Client: One leucine in a target helix is surrounded by several binder side chains. What are we looking at?

Consultant: The target is a winged helix-turn-helix domain-containing protein from Pseudomonadota.

Client: Here is its sequence: MPNASYQPSMALREHMLNGERVSLLEAMLLFGVQNPNAEFDRIKKDGFLIKSDRVPMAKILRRINEYAVCKPPEQLPIREIQMTEYWISR

And the starting 88-residue minibinder: FEERLEEIKRIFKEAIRAPGMPLSKEELARKLREVAGEDPVLRVAVPFYLHLYEIAKEAGGTPEIVEYVVELADALAPFFDINRRRFQ

Here is the predicted structure of the unmutated complex.
Amino acid sequence: MPNASYQPSMALREHMLNGERVSLLEAMLLFGVQNPNAEFDRIKKDGFLIKSDRVPMAKILRRINEYAVCKPPEQLPIREIQMTEYWISR
Amino acid sequence: FEERLEEIKRIFKEAIRAPGMPLSKEELARKLREVAGEDPVLRVAVPFYLHLYEIAKEAGGTPEIVEYVVELADALAPFFDINRRRFQ
């Protein structure tokens, strides 16, 4: 039974509070959050620390694949595309 | 829903495949938002496609990068059907 209202921002926050890292792509795609940066700002306002790091896109896509059973295109002709992932730090 | 999502995809593919990716993200956002309207899932699809557009542009926008990002977008698009069910 779905809850009375699914709240994408709360789902994203709960995921991050469990220690998980997330990219903007994942926040939009997997959680349905329209503006992930706005939620990060709210988390910071509540007293948490948001950290970030630049990571290869392949890391993000591998994580998405665990949920989506999809395969990103394997042959990227350029060495790598970089993305940012975010997490709540202690 | 399906028709508008397909139109969003079409607009994205035209923009990213245009030589030199001349549309700014603000121009592309305007085009996509007109199609999305007030649908809560399509309103998430807009920033998703804008983010992929930015990624391709920042990576150099070469035909190889563009086609990789298009393939990626198509591979991930079925998640919007999953998100639609959540917003019931």

Consultant: That leucine is target L29, on a largely hydrophobic surface facing the binder's third and fourth helices. All structures and outcomes here are computed, and none is confirmed by experiment. Every swap is in the binder, and each variant is compared with the best design so far.

Client: What do I55W and F79K do?

Consultant: Predicted affinity falls. In helix 3, W55 keeps isoleucine's contacts with target M57 and M83, adding I81 and a hydrogen bond to Q82's backbone. In helix 4, K79 still meets target L29, L30 and A68, but a charge may suit that greasy patch poorly.

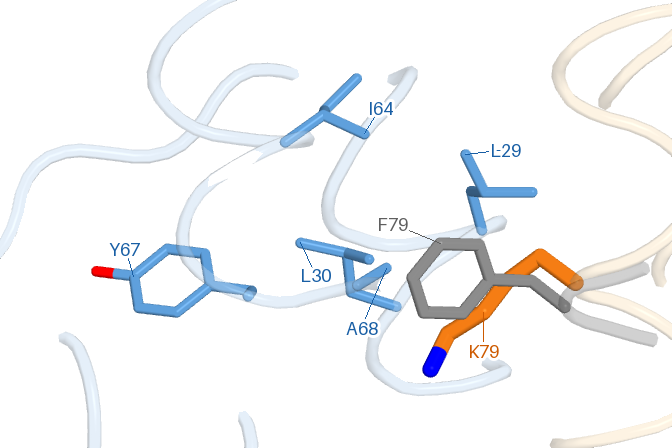
F79K beside target L29, L30 and A68, with the old side chain gray, the new orange and the target blue. These views use one predicted model apiece and draw its polar contacts as dashes; the description keeps to bonds found in a majority of the models.

Client: And V44I with Y68F?

Consultant: Predicted binding holds level, so the starting design stays. I44 covers target M28 and G32 as valine does. F68 keeps target P73, L76 and I81 and adds M57 and P77, suggesting the tyrosine hydroxyl is dispensable.

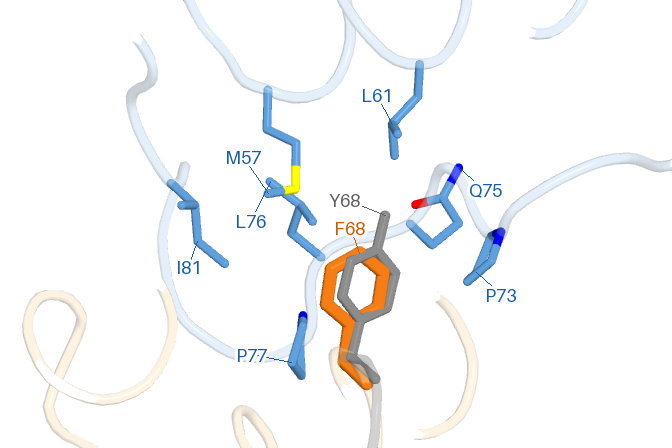
Y68F among target M57, P73, L76, P77 and I81.

Client: What about H51W, F80Y and N83M?

Consultant: That variant is expected to be a far weaker binder, with no reliable placement on the target. Originally, H51 rests against target L24, L25 and M28, F80 touches L29, and N83 hydrogen-bonds to L29's backbone. Larger rings might crowd the site, and methionine's side chain cannot donate that bond.

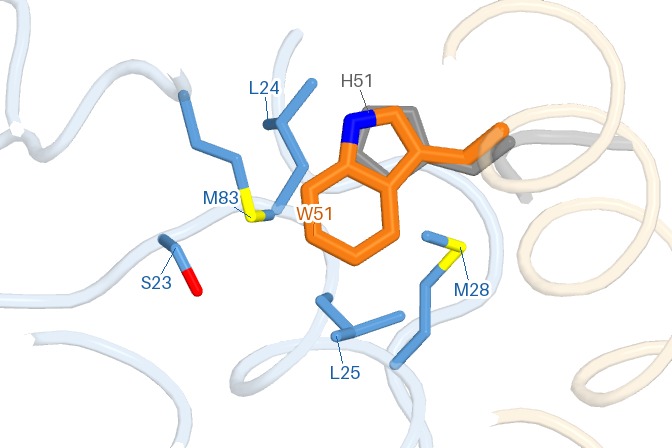
H51W overlaid on the earlier pose, near target L24, L25 and M28.

Client: Suppose we combine I55G, T62R and L72Y?

Consultant: It is predicted to bind worse. Loop residue R62 gains a salt bridge with target E80. Y72 trades target M57 for P72, P73 and a hydrogen bond to L61's backbone. G55 gives up target M57 and M83, and the lost hydrophobic cover may outweigh the new polar contacts.

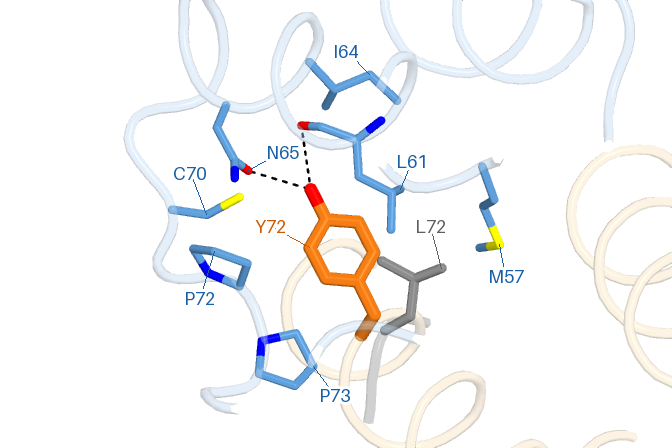
L72Y beside target M57, L61, P72 and P73.

Client: How do R43K and L76E fare?

Consultant: Predicted affinity drops sharply, and the complex becomes uncertain. Binder R43 only grazes target Q34, whereas binder L76 lies against target L29. Burying a carboxylate there is the likelier problem.

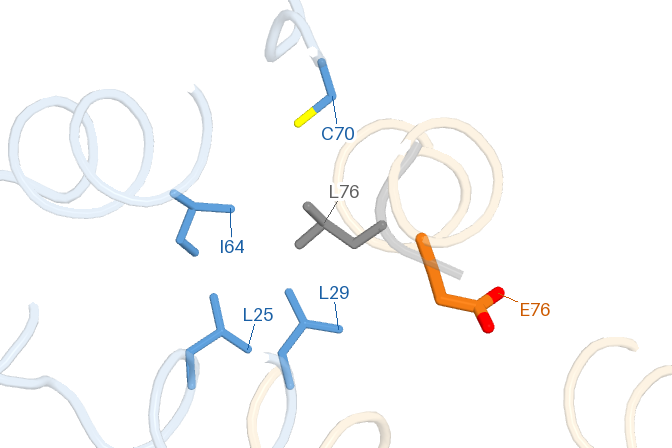
L76E overlaid on the earlier pose, near target L25 and L29.

Client: What if V44I comes with H51L?

Consultant: Expected affinity hardly moves. I44 again covers target M28 and G32, while L51 keeps L24 and L25 but loses M28. Histidine's polarity seems inessential. Neither swap is kept.

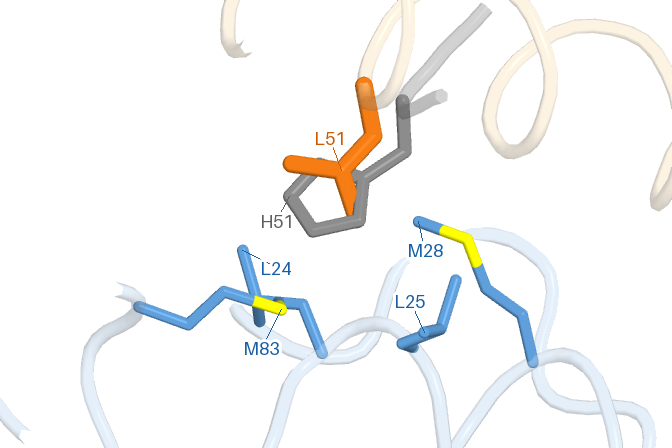
H51L beside target L24, L25 and M28.

Client: And V44I with P47N?

Consultant: This is expected to be a stronger binder, and both swaps carry forward. I44 now also reaches target Q34. Where proline leans on target M28 and Q34, N47 hydrogen-bonds to Q34's backbone, a good use of an amide beside a loop. Since V44I appears in two level variants, asparagine probably matters, perhaps in partnership with it.

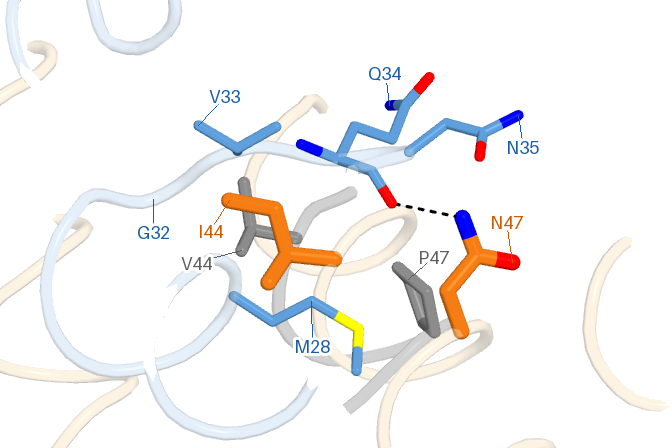
V44I and P47N beside target M28, G32 and Q34.

Client: What happens with I44Y and A75Y?

Consultant: The variant is predicted to bind much worse, without a dependable pose. I44 fits against target M28, G32 and Q34, and A75 against target P73. Either spot may lack room for tyrosine.

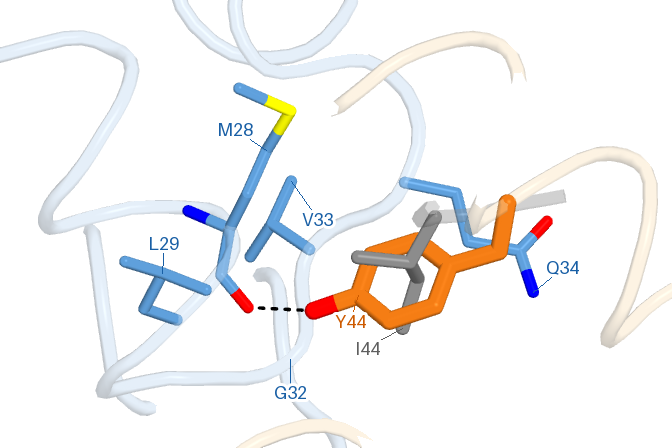
I44Y near target M28, G32 and Q34.

Client: How about N47S and P78I?

Consultant: Predicted affinity falls steeply, leaving the new contacts unknown. Serine may be too short for N47's bond to target Q34. Replacing P78, which touches target C70, could also reshape helix 4.

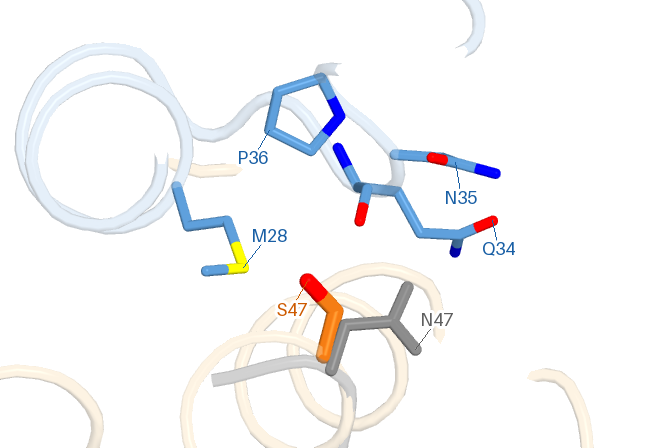
N47S overlaid on the earlier pose, near target M28 and Q34.

Client: And I44F with L76I?

Consultant: Expect a much weaker binder, with no trustworthy pose. Both variants with a ring at binder position 44 fare badly, hinting at tight space beside target G32. However, isoleucine branches closer to the backbone than leucine and could disturb packing against target L29.

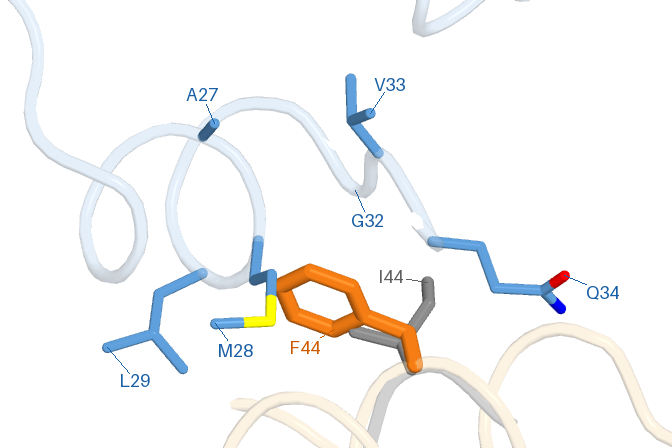
I44F overlaid on the earlier pose, near target M28, G32 and Q34.

Client: What comes of R43H and F80H?

Consultant: The prediction is essentially unchanged, and neither is adopted. H43 touches target Q34 as arginine does. H80 loses phenylalanine's contact with target L29, and binder N83 shifts its hydrogen bond from target L29's backbone to M28's. A new bond from binder Y68 to target P73's backbone may compensate.

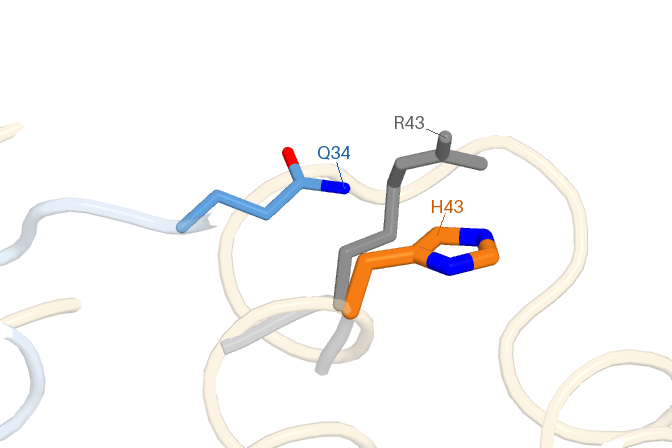
R43H beside target Q34.

Client: What about F79L and F80L?

Consultant: Predicted affinity rises, making this the best design so far. L79 keeps target L29, A68 and C70 while releasing L30 and I64. L80 still meets target L29, and binder R86 gains target F31. Smaller hydrophobic side chains may let helix 4 settle more comfortably.

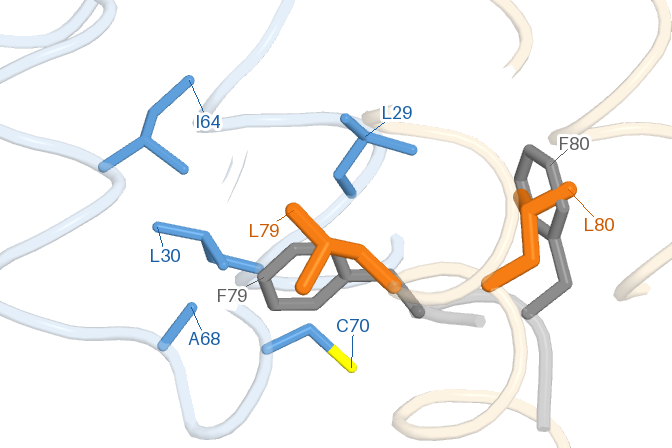
F79L and F80L around target L29, L30, I64, A68 and C70.

Client: And R43K with E58K?

Consultant: Predicted binding is about the same, so neither stays. K43 preserves the contact with target Q34, and K58 loses only a glancing approach to target R54. Lysine being tolerated at 43 strengthens the suspicion against L76E earlier.

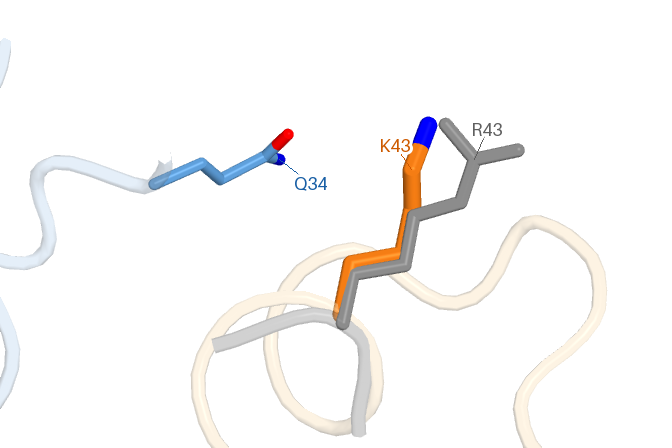
R43K beside target Q34.

Client: What do E71I and L79F give?

Consultant: A weaker binder is expected. I71 gains target P73 and F79 recovers target L30 and I64, but binder R86 loses target F31 and binder Y68 loses target P77. That fits a preference for leucine at 79, though E71I could contribute.

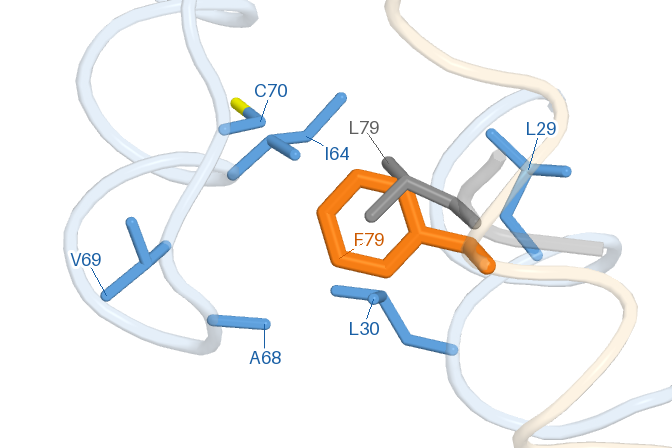
L79F among target L29, L30, I64, A68 and C70.

Client: And E58K paired with L80A?

Consultant: It is predicted to bind far worse. K58 has no lasting target contact and seems harmless in the earlier variant, pointing to A80, which cannot reach target L29. Histidine also loses that contact without a penalty, so side-chain volume may matter more than the contact itself.

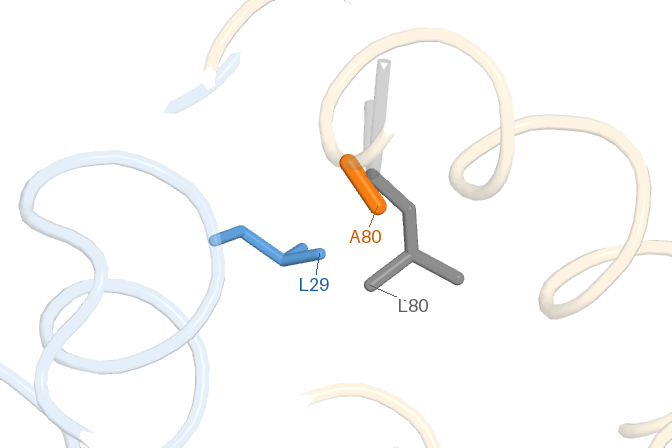
L80A beside target L29.

Client: How do E71D and N83E do?

Consultant: Predicted affinity declines. D71 picks up target P73. N83 hydrogen-bonds to the backbones of target L29 and G32, while E83 keeps only the G32 bond. A carboxylate cannot donate to backbone carbonyls as an amide can, which may explain the decline.

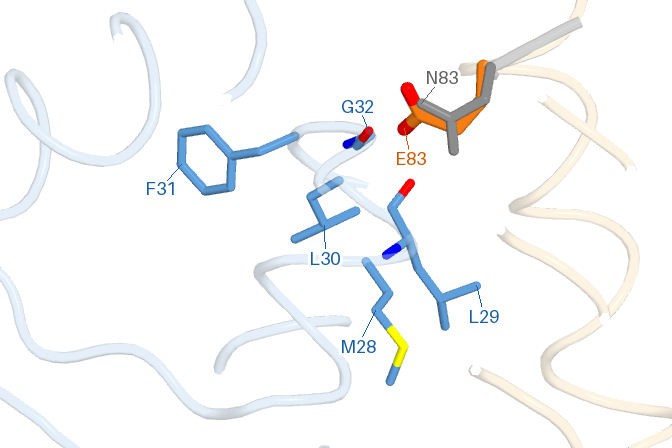
N83E beside target L29 and G32.

Client: What about I55V, D81E and F87L?

Consultant: That variant is predicted to bind better, and all three are kept. L87 touches target Y6 and P8, where phenylalanine now meets only P8. V55 withdraws from target M57 and only brushes M83, which binder H51 now contacts. Position 81 stays off the interface. Trimming bulk may improve the fit, but no single swap can take the credit.

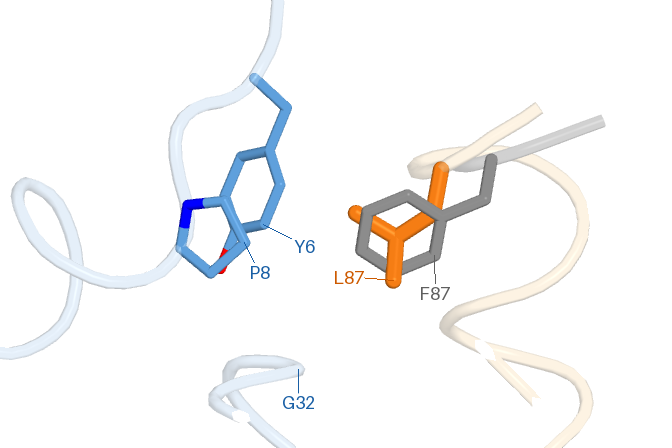
F87L beside target Y6 and P8.

Client: Which design is best overall?

Consultant: That one, carrying V44I, P47N, I55V, F79L, F80L, D81E and F87L. It is predicted to bind far better than the start, with a confidently modelled interface.

Its sequence is: FEERLEEIKRIFKEAIRAPGMPLSKEELARKLREVAGEDPVLRIAVNFYLHLYEVAKEAGGTPEIVEYVVELADALAPLLEINRRRLQ

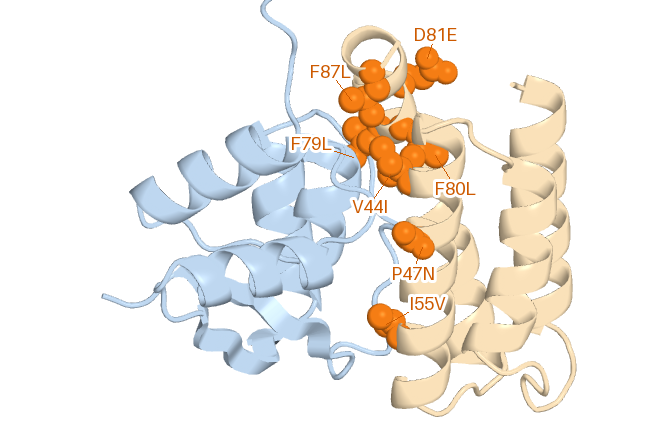
The final complex, with the target pale blue, the binder pale orange and the changed side chains as orange spheres.

Client: So what does this target want?

Consultant: The predictions favor moderately sized hydrophobic side chains around target L29: binder leucines at 76, 79 and 80, alongside F48. Binder H51 and L52 cover target L25, Y68 and L72 meet the patch around target M57 and P73, and L87 lies against target Y6 and P8.

They also favor isoleucine at binder position 44, with asparagines at 47 and 83 bonding to exposed target backbone. Binder positions 43 and 58 look tolerant.

They argue against charges at binder positions 76, 79 and 83, rings at 44, and very small side chains at 55 and 80. Each of those lessons comes from combined swaps, so it remains an inference.